A lone glutamate supplies the only charged side chain in an otherwise largely nonpolar patch on the target, the thiamine biosynthesis protein ThiS from Akkermansia. The design set against it was a helical minibinder of 94 residues.

Target sequence: MFLDFSTRCGMVTSAMAAQNEITLNGAPYGLAEPCSVSRLLELLNMNGKPVVVEHNGSALLPQDFSRITVSPGDRVEIVSIVAGG

Starting binder sequence: SEEEKEKKAIKKILKKLMKIYNKLRKKKDKKVVVKNMKAIIKILLELIFYVQRRKGLEQLVSAEEIDEIVEEIESPDQAFKIFRALHKLLEKIL

Predicted starting complex, target first:
Amino acid sequence: MFLDFSTRCGMVTSAMAAQNEITLNGAPYGLAEPCSVSRLLELLNMNGKPVVVEHNGSALLPQDFSRITVSPGDRVEIVSIVAGG
Amino acid sequence: SEEEKEKKAIKKILKKLMKIYNKLRKKKDKKVVVKNMKAIIKILLELIFYVQRRKGLEQLVSAEEIDEIVEEIESPDQAFKIFRALHKLLEKIL
Repeated sequence: MFLDFSTRCGMVTSAMAAQNEITLNGAPYGLAEPCSVSRLLELLNMNGKPVVVEHNGSALLPQDFSRITVSPGDRVEIVSIVAGG
Repeated sequence: SEEEKEKKAIKKILKKLMKIYNKLRKKKDKKVVVKNMKAIIKILLELIFYVQRRKGLEQLVSAEEIDEIVEEIESPDQAFKIFRALHKLLEKIL
């Protein structure tokens, strides 16, 4: 049935989209591959800035930023302590 | 021990700050909320700086930056987010 084929393609696309993003500060952010918190901060141009990071509800120490991996489907909150210039 | 006495004292301060925060979330006067939130955020930043320095942890901010950070806070929502983040961080490093 051609309808089933089209539906399956749509479902695969939706599943890949869910696997290709995280929830960042309550909004979707594209992330196709796991990366460290440090790398995520670098991608956001926030490396070296005073931030508090929560990964799946847990606050991270700065020493954890290079060790902890953010994966598609994760929830991340990043709070900048300094107002953006 | 001295470390446990200090941790207990800081936790007592955190409970008091949380009570003030919860009262401020209910207030409607944005200027009063921001003013009072700045005061308790400053206390949190000073405590975090102290604990991080004492434990040899990477500093979130320098002592010189604290007043500038507090001054930059302009809205209740911004203040509430910063307070919750700092409170969680301090609990983590204690």

All structures and effects on binding described here were predicted by computer, and none was measured at the bench. The starting design had no reliable placement on the target, and each step mutated the best design so far.

The first step, Q59F/I93M, ranked far higher than the start and was kept. The binder now took a defined position, with M93 in its fourth helix resting against target L61, while F59, in a loop, found no lasting partner. Flexible, nonpolar methionine plausibly suits a leucine neighbour, but the two mutations were not tested separately.

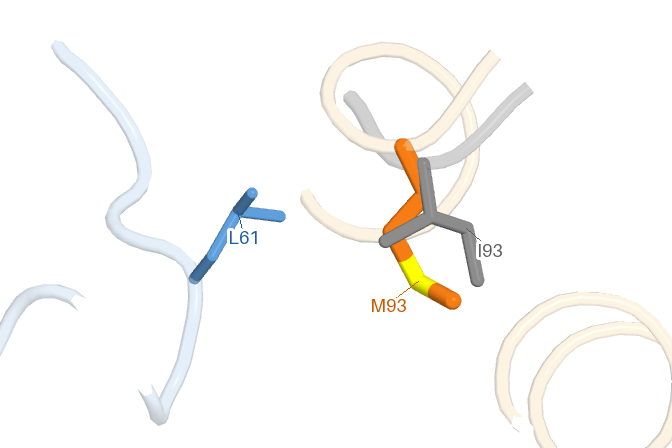
Binder I93M beside target L61, with the old side chain in gray, the new in orange and the target in blue. Each close-up shows one of several predicted models, with close polar atoms joined by dashes; the description keeps to bonds found in a majority of the models.

L86F/K88R, both in the fourth helix, ranked far lower and was dropped. Binder L86 had leaned on target I81, and binder K88 had formed a salt bridge with the glutamate, target E54. Afterwards the binder could not be placed reliably. Each mutation preserved chemical character while adding bulk, which suggests a problem of fit.

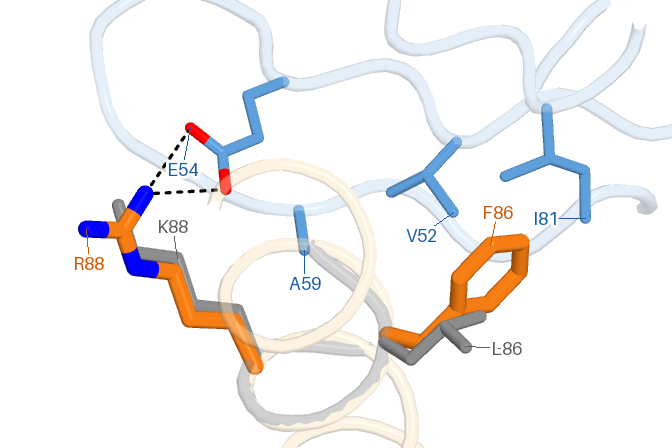
Binder K88R and L86F with target V52, E54, A59 and I81.

With L57S/A85L the design ranked far worse, so neither mutation stayed. Binder loop residue L57 had only grazed target Q63, whereas A85, in the fourth helix, had nestled against target V52 and V79. The variant had no dependable pose. Leucine may be too large to sit against those valines, though the serine could also have contributed.

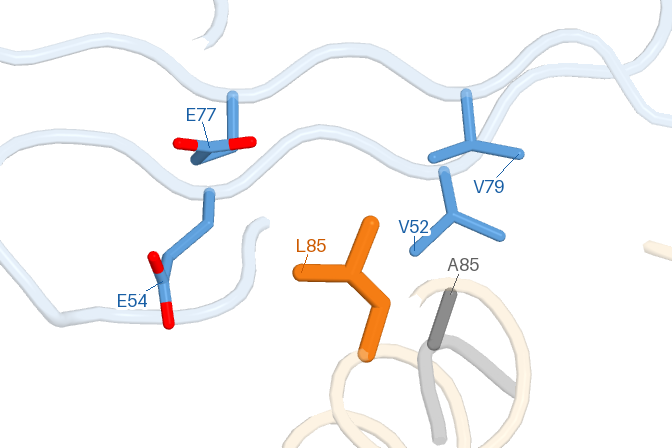
Binder A85L among target V52, E54, E77 and V79.

E58Q/K92V ranked better and became the best design so far. In the binder loop, E58 had touched target P62 and Q63, and Q58 at this stage touched only P62. In the fourth helix, V92 met target A59 and L61, as the lysine had. Valine seems the more natural partner for these nonpolar residues, but removing either charge could account for the gain.

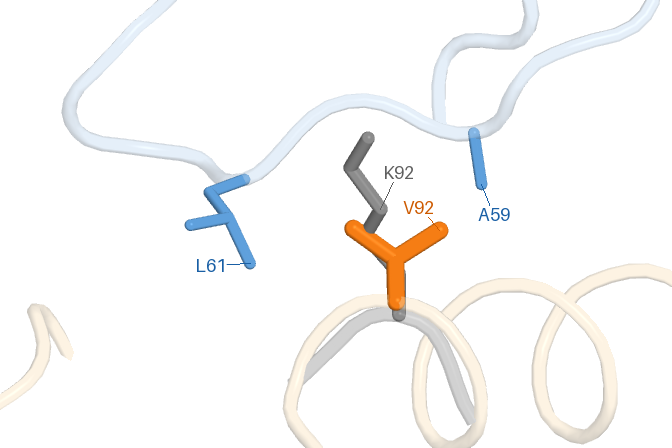
Binder K92V next to target A59 and L61.

I20R left the ranking about level and was not adopted. This position in the binder's first helix made no persistent contact with the target as either residue, probably explaining why so sharp a chemical change mattered so little.

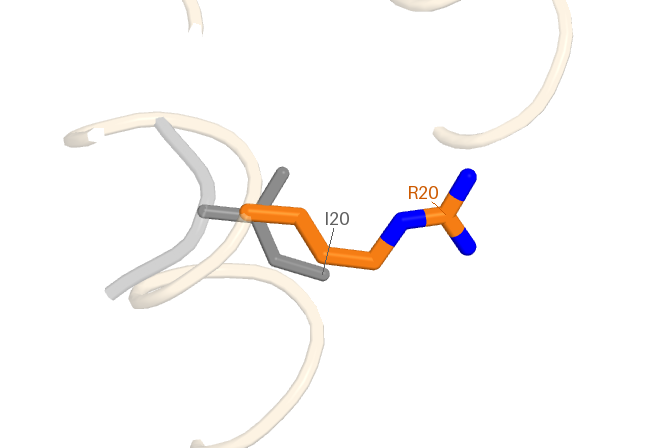
Binder I20R, with no target residue near enough to show.

Next came L86V/L89V, which ranked far lower and was discarded. Within the fourth helix, V86 still reached target I81, but V89 held only target V52, losing the leucine's contact with target L61. Binder L60 meanwhile gained a contact with target P62. Valine is one carbon smaller than leucine, and the pair probably covered the nonpolar surface less completely.

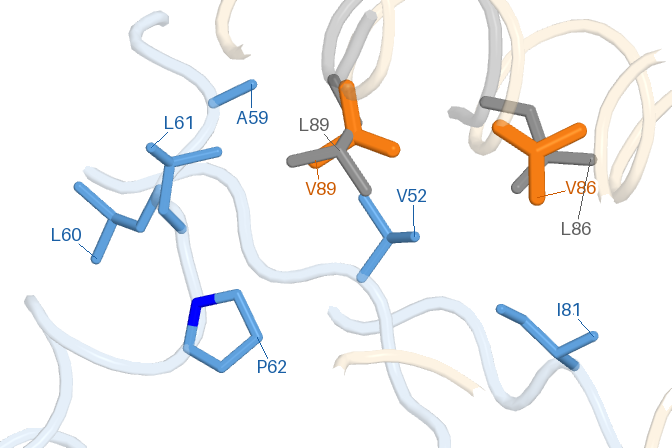
Binder L89V and L86V with target residues including V52, L61, P62 and I81.

L45R ranked far worse, and leucine was retained. From the binder's second helix, L45 had just brushed target I81, yet with arginine no trustworthy pose emerged. So faint a contact hardly explains the result, although a long, charged side chain might disturb the nonpolar interface or the binder's own fold.

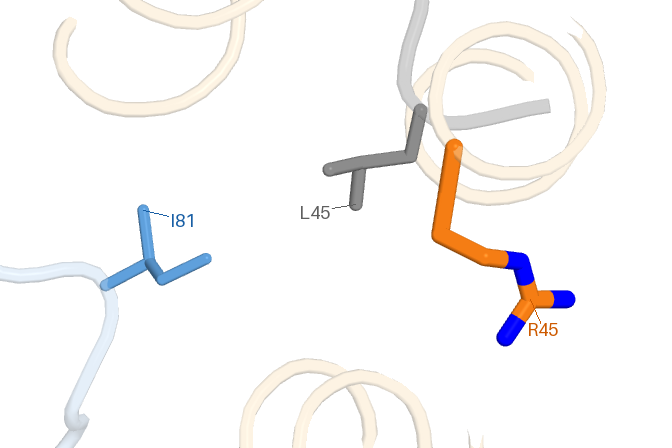
Binder L45R near target I81.

The pair L57F/L89N ranked far lower and was set aside. Binder L57 had made glancing contact with target Q63, and binder L89 had spanned target V52 and L61. The variant lacked a settled position. A polar asparagine between two hydrophobic partners is a likely cause, though its effect cannot be separated from that of the phenylalanine.

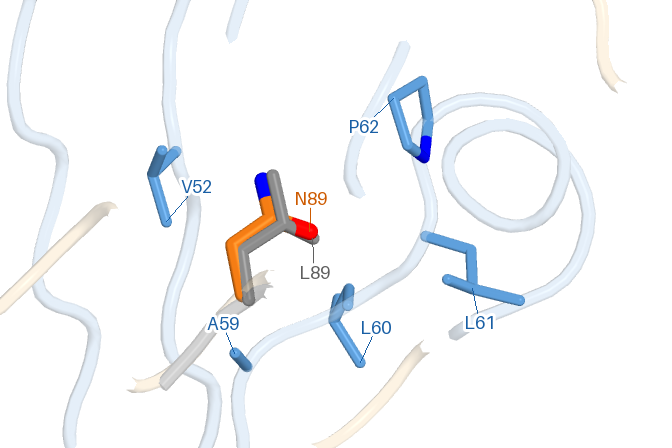
Binder L89N, with the variant laid onto the earlier design's pose, near target V52, A59, L60, L61 and P62.

Q52V, in the second helix, ranked far worse and was not kept. The glutamine had merely skimmed target P62, but with valine the binder's placement became uncertain. The contacts offer little explanation for so large a drop.

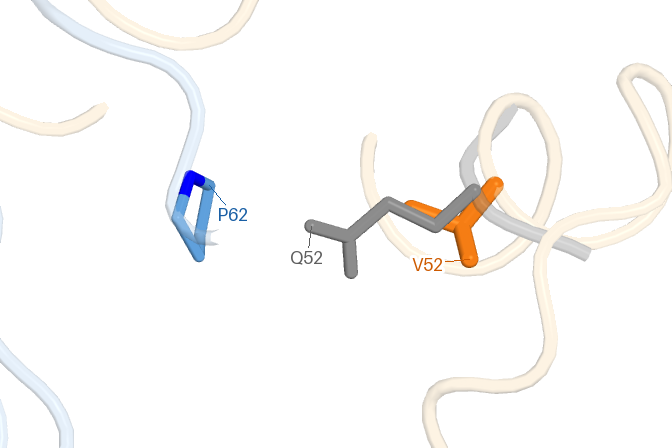
Binder Q52V near target P62, with the variant superimposed on the earlier design's pose.

A85R ranked far lower, so alanine stayed. Its methyl group had fitted against target V52 and V79, and arginine left the binder without a reliable pose. Here position 85 changed alone, strengthening the inference from the leucine variant that there is little room at this spot.

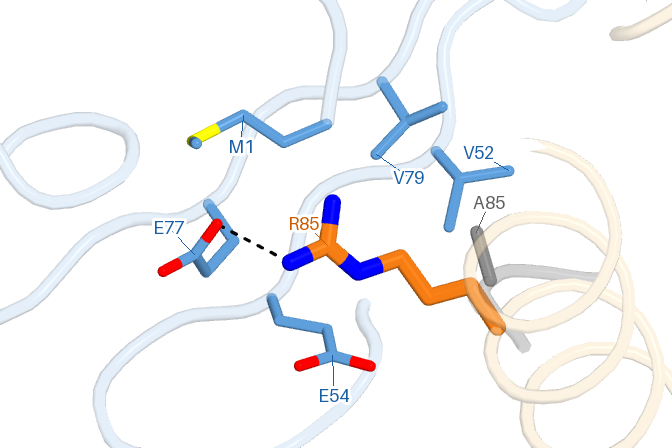
Binder A85R with target M1, V52, E54, E77 and V79.

Under L57N/K88T the design ranked far worse, and both mutations were abandoned. Binder N57 lay more firmly against target Q63 than the leucine had. Binder T88, however, scarcely reached target E54 and A59, and the salt bridge was gone. Short, neutral threonine cannot pair with a glutamate as lysine does, making that loss the likelier cause.

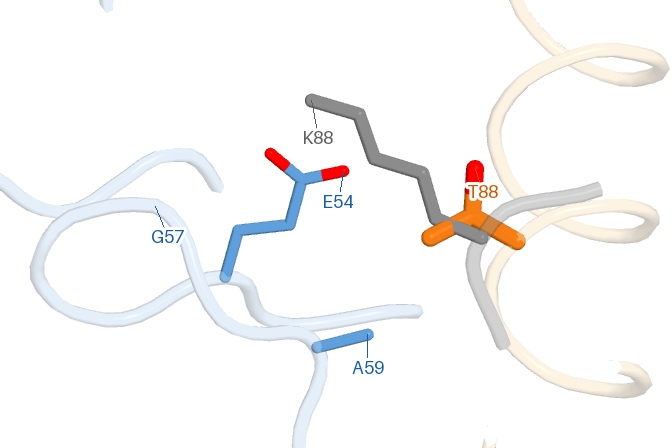
Binder K88T beside target E54, G57 and A59.

I73Y ranked higher and was carried forward. In the binder loop after the third helix, isoleucine had had no regular target partner, whereas tyrosine made a hydrogen bond to the backbone of target I81. Nearby, binder I69 gained contact with target V82, while binder E72 eased away from target A83. Tyrosine offers a polar hydroxyl on a largely nonpolar ring, which probably suits exposed backbone amid hydrophobic side chains.

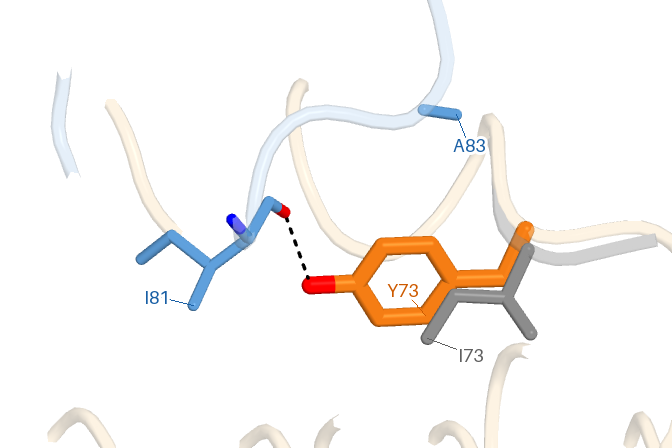
Binder I73Y with target I81 and A83.

V33I ranked about the same, leaving the best design so far unchanged. Neither side chain at this second-helix position engaged the target consistently, so the extra carbon presumably had nothing to add.

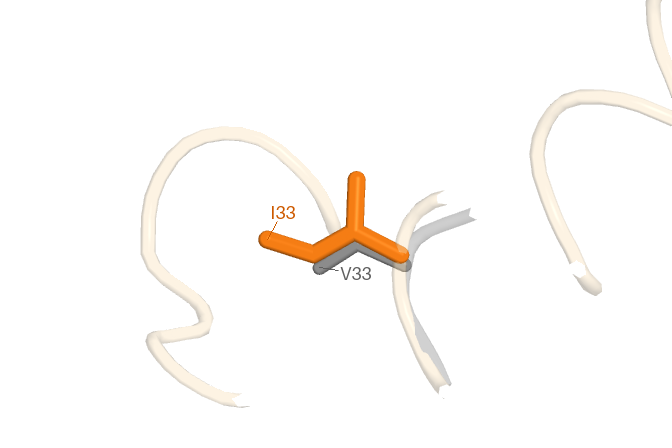
Binder V33I, with no target residue within drawing distance.

L60M/Q78W ranked far lower and was rejected. Binder loop residue L60 had sat against target P50, V51 and I81, but methionine kept only a light touch on P50. In the fourth helix, W78 lay against target V82 and A83, where glutamine had only grazed A83. Binder E72 also closed on target A83, and binder L89 lost target L61. The new contacts apparently could not make up for those surrendered.

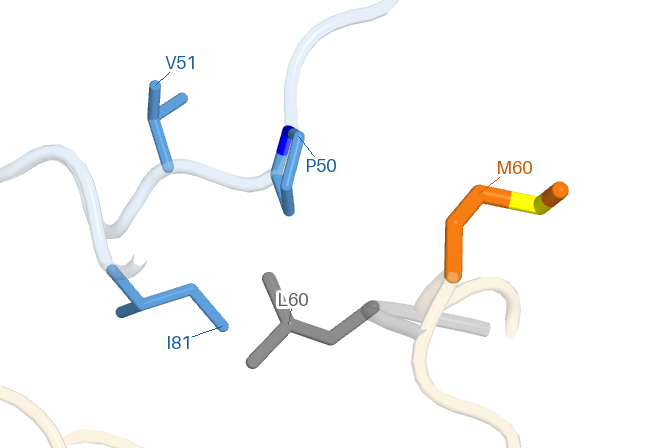
Binder L60M beside target P50, V51 and I81.

L86F on its own ranked far worse, and leucine remained. The ring kept the contact with target I81 and added target V52. Elsewhere, binder L60 lost target P50 and V51, and binder Q58 lost target Q63, which it had by then been touching. The extra bulk may have levered the loop away, and it could have been enough to explain the earlier fall with L86F/K88R.

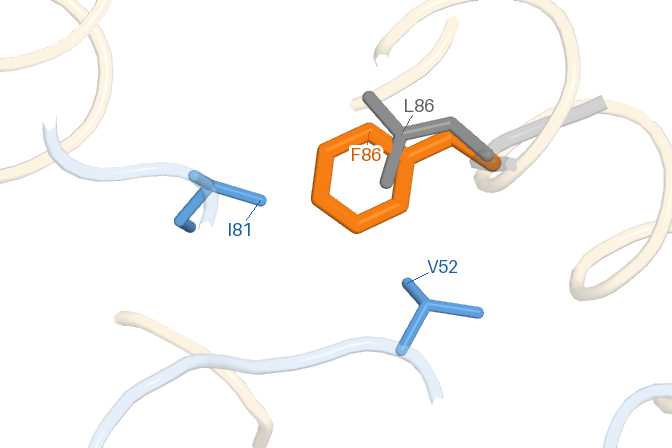
Binder L86F with target V52 and I81.

L60V/E72L ranked lower and was not taken up. In the third helix, L72 firmed up the glutamate's slight contact with target A83. Binder V60, though, traded target P50, V51 and I81 for P62, while binder V61 lost target P50 and binder L89 lost target L61. As with methionine, replacing binder L60 seems to have unseated the loop, although again a second mutation was present.

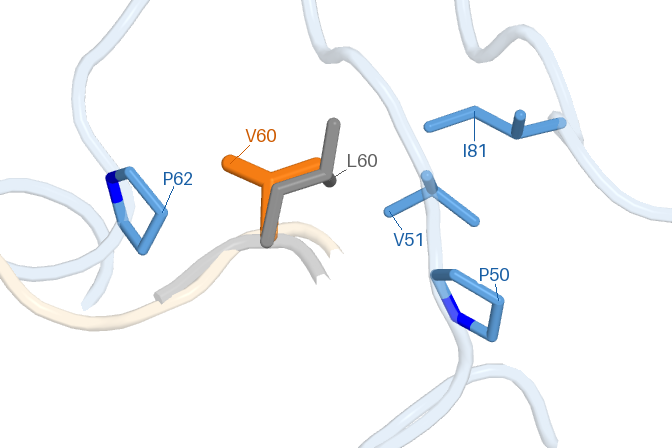
Binder L60V among target P50, V51, P62 and I81.

The loop pair L60Q/V61A ranked far worse and was dropped. Both original residues had touched target P50 and I81, with the leucine also reaching target V51, and neither replacement held a stable contact. Binder Q58 came away from target P62 and Q63 as well. Making one side chain polar and shrinking its neighbour probably removed the loop's hydrophobic anchor.

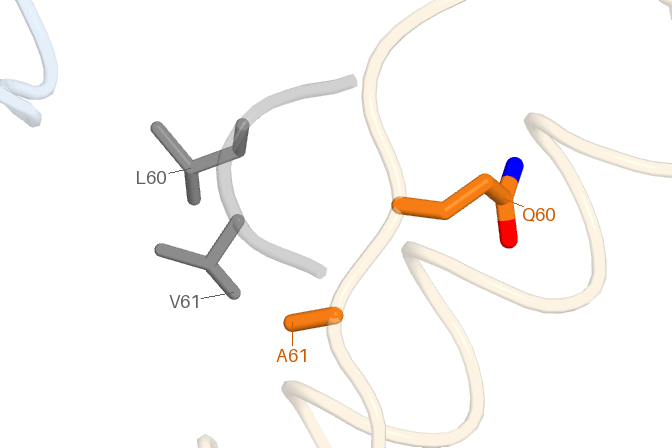
Binder L60Q/V61A, with the old binder laid onto the new pose and no target residue close enough to draw.

Q58R/A85V ranked lower and was not retained. Binder R58 kept target P62 but lost Q63, and binder V85 met target V52 and V79 as alanine had. Binder L60 slipped off target V51. A modest increase in size at position 85 may have shifted the interface, consistent with the larger drops seen with leucine and arginine there, but Q58R may share responsibility.

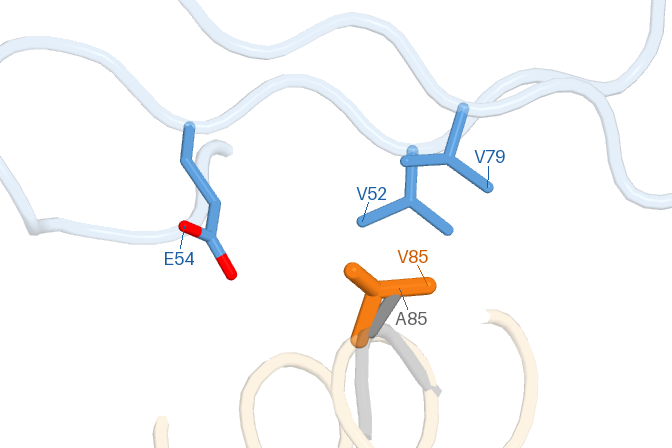
Binder A85V next to target V52, E54 and V79.

The best design overall carried E58Q/Q59F/I73Y/K92V/I93M. It ranked far higher than the start, and its interface was predicted with confidence.

Final binder sequence: SEEEKEKKAIKKILKKLMKIYNKLRKKKDKKVVVKNMKAIIKILLELIFYVQRRKGLQFLVSAEEIDEIVEEYESPDQAFKIFRALHKLLEVML

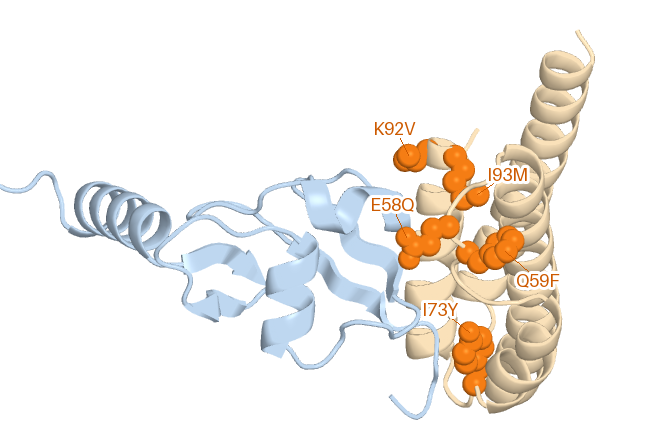
The whole final complex, with the target in pale blue, the binder in pale orange and side chains that differ from the start as orange spheres.

Against this target, the predictions favor a closely fitted nonpolar surface with a few well-placed polar groups. Along the binder's fourth helix, that means a small alanine at 85 against target V52 and V79, leucine at 86 against target I81, and leucine at 89 spanning target V52 and L61. Lysine at 88 supplies the salt bridge to target E54. Binder K81 and I82 extend this face over target V79 and I81 respectively, while the nonpolar binder residues V92 and M93 cover target L61.

In the binder's loops, the predictions favor hydrophobic L60 and V61 against target P50 and I81, and a tyrosine at 73 that can hydrogen-bond to the backbone of target I81. Glutamine at 58 is compatible with target P62 and Q63, though it was never tested alone. Single mutations argue against arginine at 45 or 85, valine at 52 and phenylalanine at 86. Paired mutations suggest, less firmly, that a binder should avoid replacing L60, shortening its interface leucines or giving up the charge at 88.